# A nanobody against a FeoA-like protein from Acidithiobacillus

An arginine on one of the target's strands meets the binder through a salt bridge, a hydrogen bond and nonpolar packing. It belongs to a ferrous iron transporter FeoA-like domain-containing protein from Acidithiobacillus, and the binder is a 120-residue nanobody. None of these nanobodies has been made or assayed; all structures and binding effects are computed.

Target sequence: MTQVLSPHRLSSARAGEQVEICAIQTSAQERRRLLGLGLRPGCLAQICQGPNAQGAVLQIGSVRIALGRPWLESIAVRRFGGPTLKAGNRQDD

Starting nanobody: QVQLVESGGGVVQPGRSLRLSCAASGFTSGIVSMGWYRQAPGKQRELVASIFTDSNRANYADSVKGRFTISRDNSKNTMYLQMNSLKPEDTAVYYCAKEVYTYTDPSVYWGQGTQVTVSS

The two are predicted to dock like this:
Amino acid sequence: MTQVLSPHRLSSARAGEQVEICAIQTSAQERRRLLGLGLRPGCLAQICQGPNAQGAVLQIGSVRIALGRPWLESIAVRRFGGPTLKAGNRQDD
Amino acid sequence: QVQLVESGGGVVQPGRSLRLSCAASGFTSGIVSMGWYRQAPGKQRELVASIFTDSNRANYADSVKGRFTISRDNSKNTMYLQMNSLKPEDTAVYYCAKEVYTYTDPSVYWGQGTQVTVSS
């Protein structure tokens, strides 16, 4: 019986993907700052650049948000609609 | 102990509607997402609708947007999926899930599933 665990870290997403922001698992102060930028649980975000050593650029609605690398390890995301590709039958490289 | 029980599945003709229910028991704290996943034969399970309980923000897969509506009734601790304009490609086992995020790894709880079959 395979339990598909949907959430993963933003650092493991790929450019071009759309993800749902699930949680911001940082300190309360850091979470408040990201919420102020519009990054909150339930938002859909497009990965525009990265993730890479400098971080990532997300688009949420009409706004683009640049996140440095350390933030990407603390943000839980999941894919919407498509199959989960952890043990997928095709790799995107 | 969190437990989830789905109901409301069945066999219907294309164009008809069904309403799925997910009765939840047990209390959790943290950021909570509830959602409906589906798994068609030979396919991987996919998220089709979600709702975050604090904000009531809901999201939908493109394939169901405009046809499906997720909602909650806190007084009954129950989540619903209203499925309108059903198509044969909606045929799947539908699972409700509750995902709880703390400052550590998330906990995910699954129901047993309810079958939805859309055919002539």

Numbering is sequential along each chain and follows no antibody scheme. The arginine, target Arg78, contacts binder Glu99, Ser33 and Leu47. The binder's CDR2 loop covers target Glu20 and Gly42, while CDR3 reaches target Pro7 and Gln25. Each candidate makes one swap in the baseline, the best binder up to that point.

## The CDR2 face and the CDR3 backbone

Applied to the baseline, S50A is predicted to strongly disfavor binding. Binder Ser50 in CDR2 hydrogen-bonds to target Glu20 and rests against Phe80. The alanine variant cannot be placed reliably on the target, so the likely cause, losing the hydroxyl that pairs with the carboxylate, is an inference.

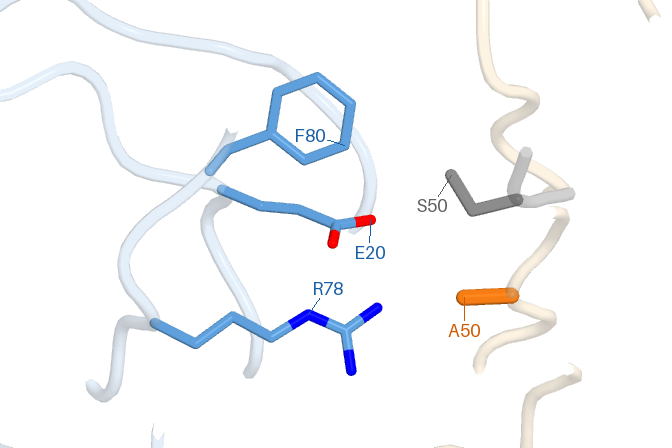
S50A, with the old side chain in gray, the new one in orange, and target Glu20, Arg78 and Phe80 in blue. Throughout, dashed lines are the polar contacts of just the one model drawn; the text counts only contacts that most of the models share.

With P106A in place, the target is predicted to be engaged better than by the baseline. This CDR3 position still touches target Pro7 and gains a backbone hydrogen bond with Leu5, plausibly because alanine has the amide hydrogen that proline lacks. Binder Asp105 also gains a backbone hydrogen bond to target Gln25. The swap is carried forward.

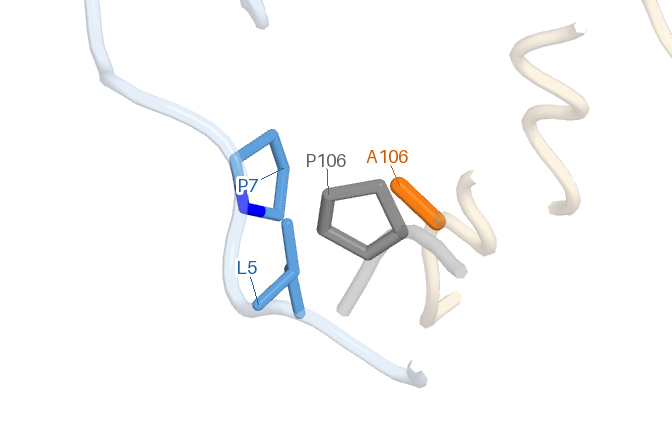
P106A beside target Leu5 and Pro7.

For the F52M variant, modelled binding deteriorates. The ring of binder Phe52 in CDR2 covers target Glu20, Cys22, Pro41, Gly42 and Arg78, whereas methionine reaches only Pro41 and Gly42. A narrow, flexible chain seems a poor substitute for a broad ring, and phenylalanine stays.

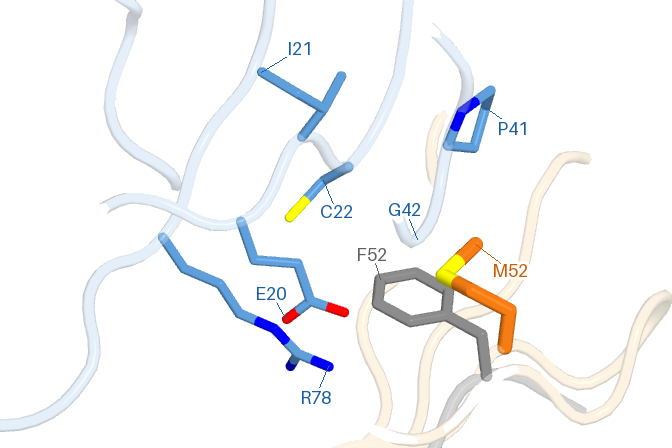
F52M with target Glu20, Cys22, Pro41, Gly42 and Arg78.

Due to R57G, the predicted interaction is undermined. Binder Arg57 in CDR2 lies against target Gly42 and Cys43, while glycine keeps no lasting contact and may loosen the loop. New contacts elsewhere, including binder Tyr37 on target Thr84, apparently do not compensate.

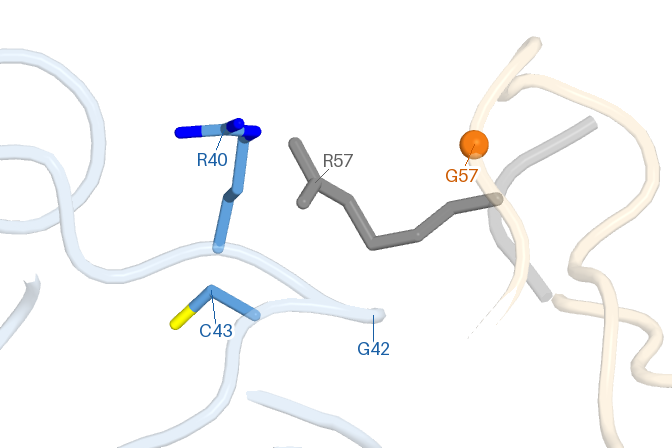
R57G near target Arg40, Gly42 and Cys43.

## CDR3 along the target's N-terminus

With V108S, binding is expected to stay about level with the baseline. Binder Val108 shares a backbone hydrogen bond with target Gln3; serine only grazes the stretch from Thr2 to Leu5. Binder Tyr103 gains contact with target Ser27, which may offset the loss. Valine is retained.

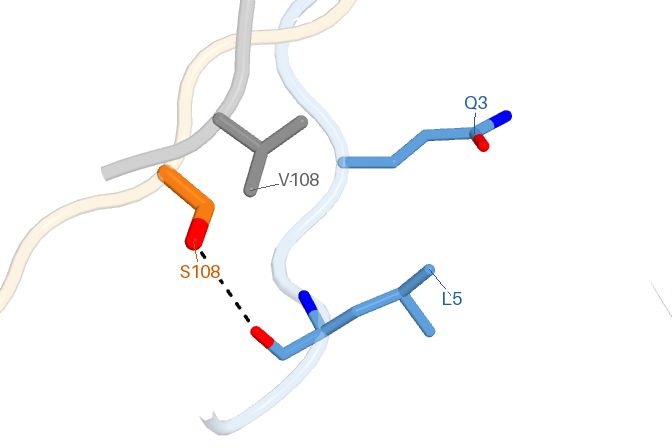
V108S alongside target Gln3 and Leu5.

Applied to the baseline, S107Y favors binding in the prediction. Binder Ser107 hardly reaches target Gln3 and Val4, but tyrosine settles against Val4. Binder Glu99 and Tyr101 also gain contact with target Leu5, and binder Trp110 hydrogen-bonds to target Gln3, suggesting that the ring helps seat the whole segment. The swap joins P106A in the baseline.

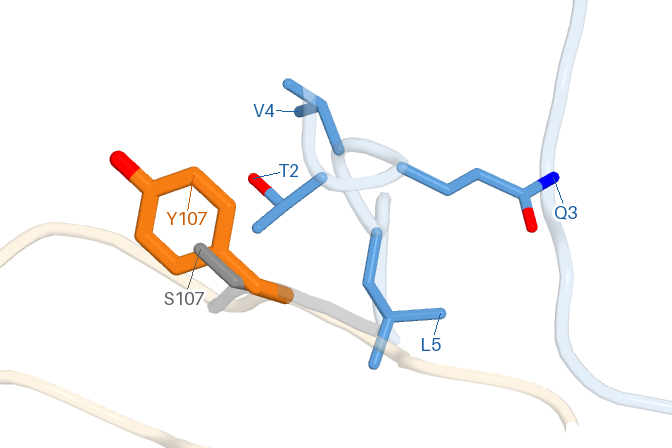
S107Y with target Thr2, Gln3, Val4 and Leu5.

With Y109N in place, computed binding is better than the baseline's. Binder Tyr109 simply leans on target Thr2. Asparagine keeps that contact and adds hydrogen bonds to Thr2 and the backbone of target Met1, so a compact amide appears to suit this polar chain end. This swap is also carried forward.

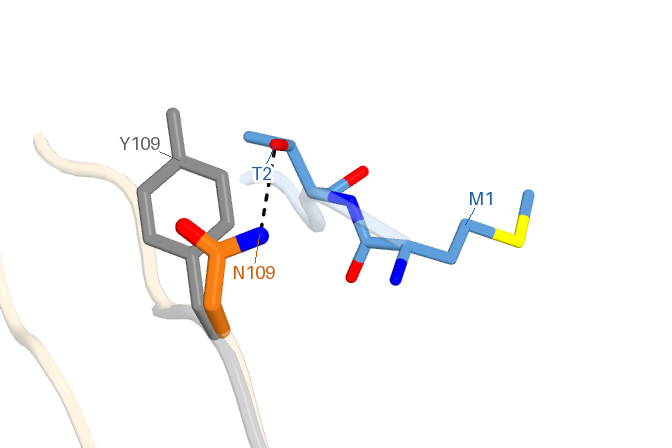
Y109N next to target Met1 and Thr2.

## The CDR2 edge and the nonpolar patch under CDR3

For the R57M variant, predicted binding weakens. Methionine preserves the contacts with target Gly42 and Cys43 and removes a positive charge near target Arg40, which might have been expected to help. Farther away, binder Tyr107 leaves target Val4 and binder Asn109 loses its bond to target Met1. The local contacts do not explain the result.

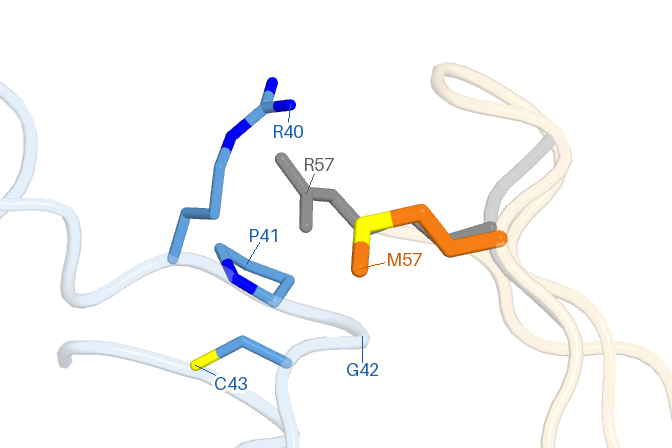
R57M with target Arg40, Pro41, Gly42 and Cys43.

Due to R57V, the modelled interaction is undermined. Valine also removes the like charge near target Arg40, but it touches only Gly42 and gives up Cys43. Its short, branched side chain may lack reach, although reach alone cannot account for the methionine result.

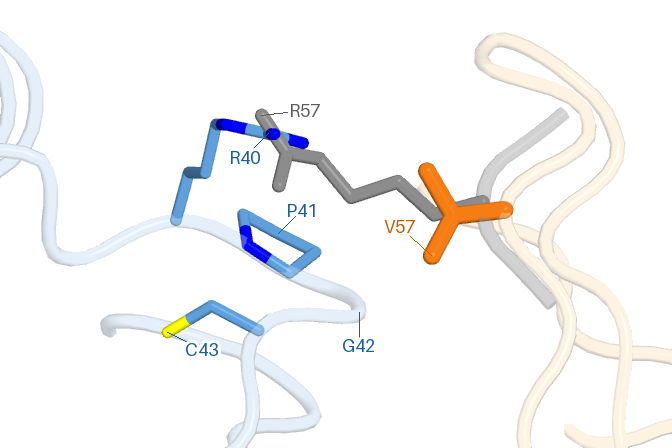
R57V facing target Arg40, Gly42 and Cys43.

Once Y101F is introduced, binding is expected to fall far below the baseline. Binder Tyr101 in CDR3 spans target Leu5, Pro7, Cys22, Ala23 and Ala76; phenylalanine retains only Cys22 and Ala23. Binder Asp105 also loses its bond to target Gln25. The hydroxyl has no identified hydrogen-bond partner on the target, but it may help position the ring and its loop.

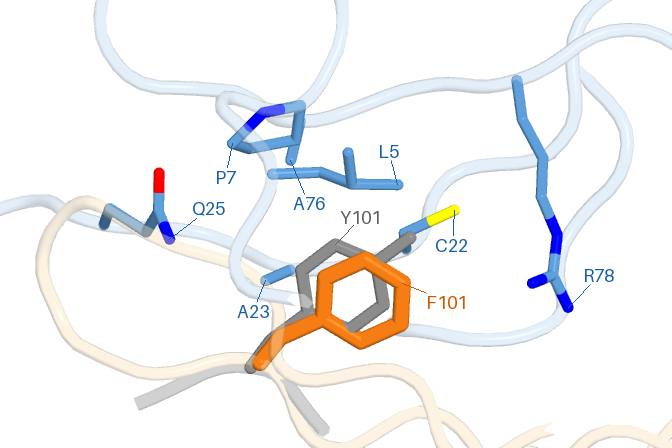
Y101F among target Leu5, Pro7, Cys22, Ala23 and Ala76.

## Polar side chains in CDR3

Applied to the baseline, N109T is predicted to disfavor binding. Threonine keeps the hydrogen bond and packing with target Thr2 but misses the backbone of Met1, and binder Tyr107 loses contact with target Thr2. Asparagine's longer reach probably bridges the chain end better.

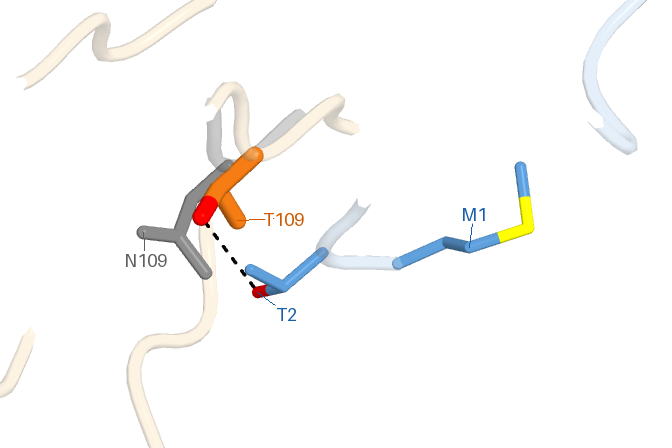
N109T beside target Met1 and Thr2.

With T104L in place, the modelled target is engaged less well than by the baseline. Both side chains merely brush target Gln25, so direct contacts offer no explanation. The effect may pass through loop shape, since binder Tyr101, Tyr103 and Asn109 lose contacts with target Leu5, Arg31 and Met1, respectively.

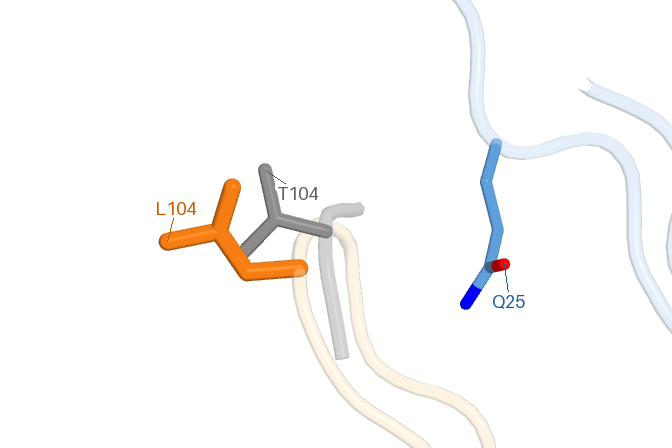
T104L near target Gln25.

## CDR1 and CDR2 over the strands

For the S33H variant, predicted binding deteriorates sharply. Binder Ser33 in CDR1 hydrogen-bonds to target Arg78. Histidine instead lies against target Cys22 and bonds to its backbone, while binder Tyr103 and Val108 lose packing. The new bond seems a poor trade for a small hydroxyl paired with the arginine.

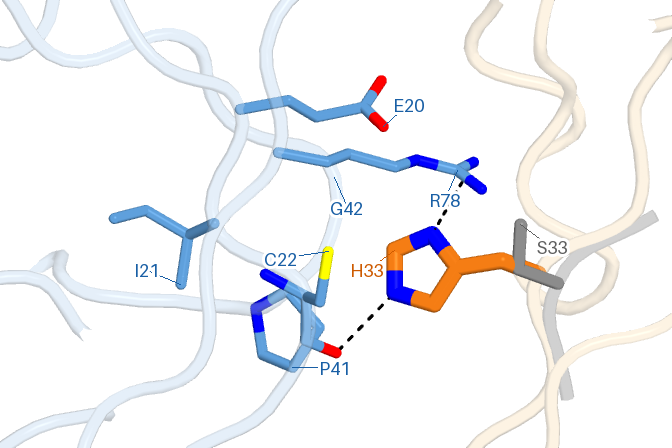
S33H with target Glu20, Cys22, Pro41 and Arg78.

Due to R57Y, the computed interaction is severely undermined. Tyrosine touches target Gly42 but not Cys43, and CDR3 loses packing against target Leu5 and Arg31. The bulky ring may shift how the nanobody sits. Binder Arg57 stays, despite the like charge nearby.

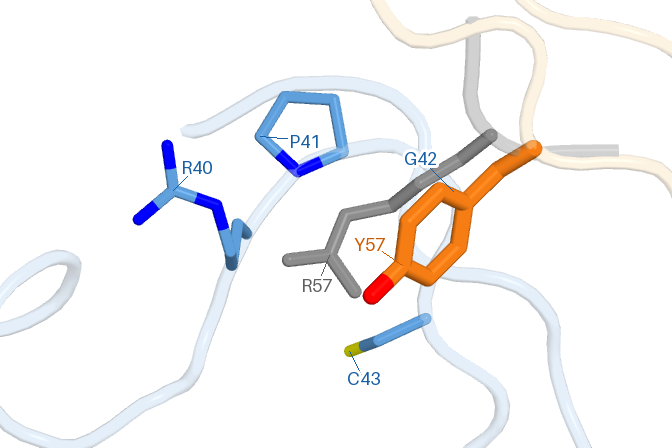
R57Y beside target Arg40, Gly42 and Cys43.

## Contacts from the target's N-terminal loop to Arg78

With D105N, binding is expected to remain roughly level with the baseline. This CDR3 position holds target Gln25 through a backbone hydrogen bond, which asparagine preserves. The negative charge therefore seems dispensable here, though the baseline keeps aspartate.

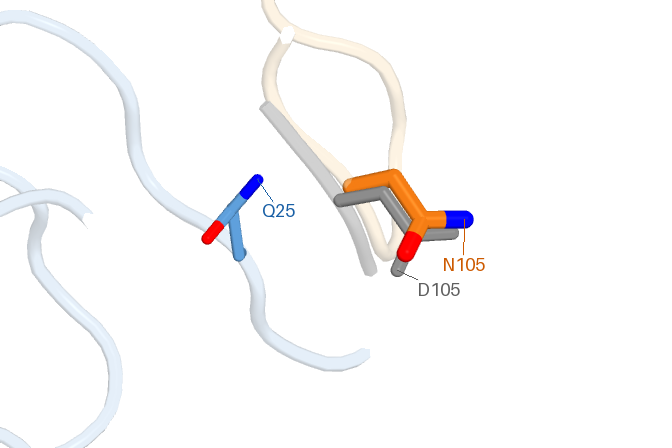
D105N next to target Gln25.

Applied to the baseline, the reversion Y107S disfavors predicted binding. Binder Tyr107 now rests on target Thr2 and Val4, which serine only skims. Binder Glu99 and Tyr101 also lose target Leu5, mirroring the forward swap and supporting the idea that the ring steadies this segment.

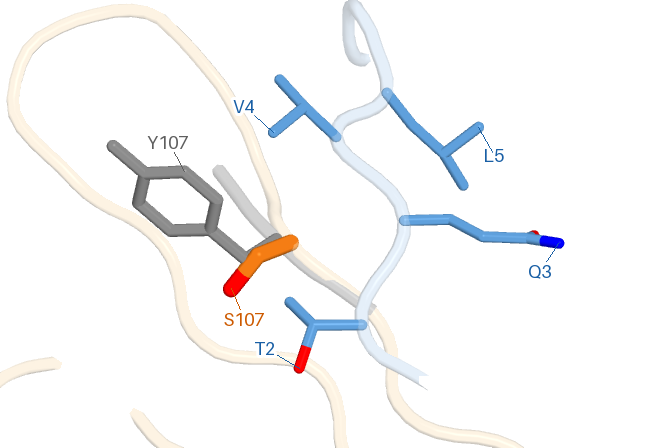
Y107S along target Thr2, Gln3, Val4 and Leu5.

With S33V in place, the target is predicted to be held less well than by the baseline. Valine touches target Arg78 but its side chain cannot hydrogen-bond. Binder Tyr37 picks up a bond to that arginine, apparently without making up the difference. As with histidine, losing serine's bond is a plausible cause.

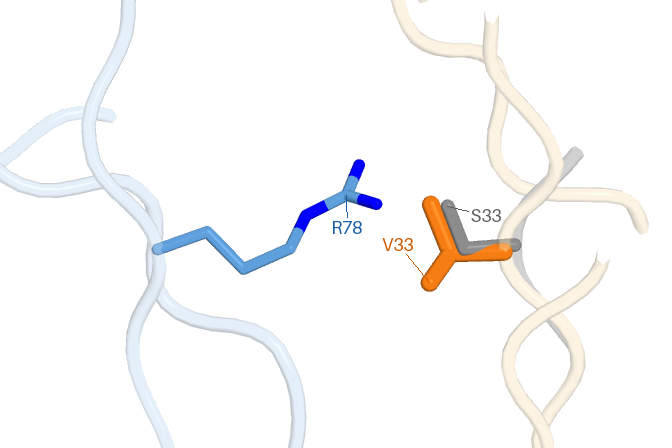
S33V beside target Arg78.

For the V108Q variant, modelled binding declines. Glutamine keeps both the backbone bond with target Gln3 and the packing on Leu5, while binder Tyr101 loses target Ala76. The contacts explain little, and polarity alone is a doubtful cause because serine is tolerated in an earlier baseline.

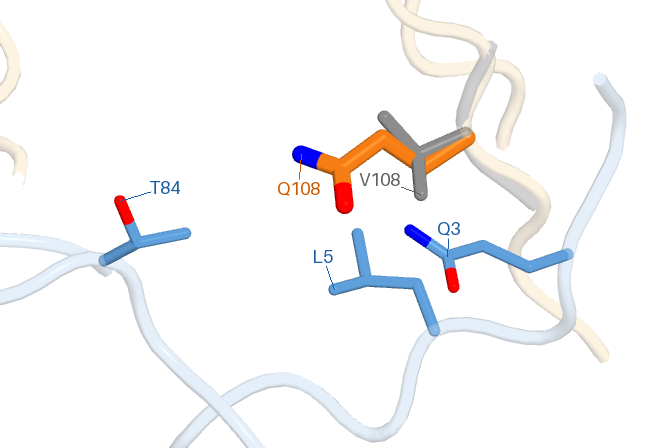
V108Q with target Gln3, Leu5 and Thr84.

Once Y101V is introduced, binding is expected to drop steeply relative to the baseline. No dependable model of the complex emerges, so the new contacts are unknown. Valine is presumably too small for the nonpolar patch around target Pro7 and Ala76, where even phenylalanine cannot replace tyrosine.

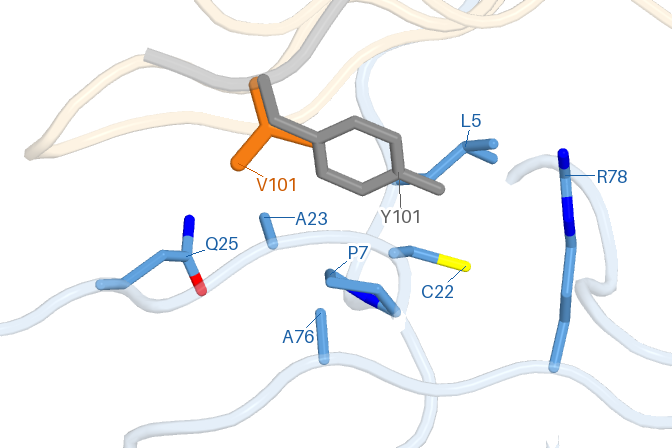
Y101V with target Leu5, Pro7, Cys22, Ala23 and Ala76.

## The whole interface

The best design carries P106A, S107Y and Y109N, and its predicted binding is far better than the starting nanobody's.

Final nanobody: QVQLVESGGGVVQPGRSLRLSCAASGFTSGIVSMGWYRQAPGKQRELVASIFTDSNRANYADSVKGRFTISRDNSKNTMYLQMNSLKPEDTAVYYCAKEVYTYTDAYVNWGQGTQVTVSS

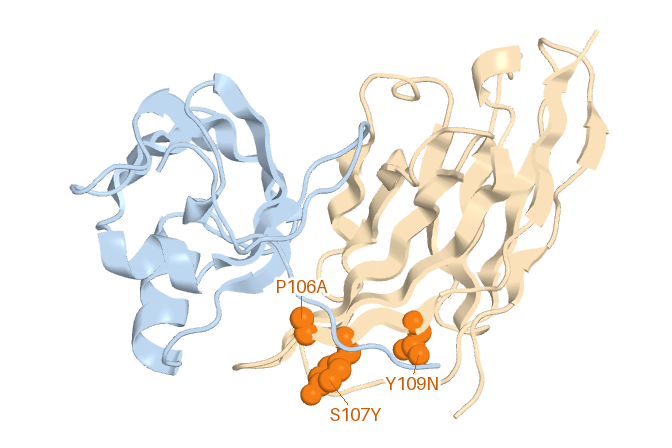
The final complex, with the target in pale blue, the binder in pale orange and side chains that differ from the start as orange spheres.

Over the target's strands, the predictions favor small hydroxyl side chains facing the charges: binder Ser33 for target Arg78, and binder Ser50 for target Glu20. They favor aromatic cover from binder Phe52 and Tyr101, the latter with its hydroxyl. Arginine at binder position 57 outranks every replacement tried, for reasons the contacts only partly reveal.

Along the target's N-terminus, the predictions favor a binder with a free backbone amide at 106, a tyrosine ring at 107 and asparagine's hydrogen bonds at 109. Asparagine at 105 and serine at 108 are tolerated in the baselines where they appear. The swaps to avoid are those that strip the hydroxyl from 33, 50 or 101, remove the ring at 52 or 107, replace the arginine at 57, or put leucine at 104 or glutamine at 108.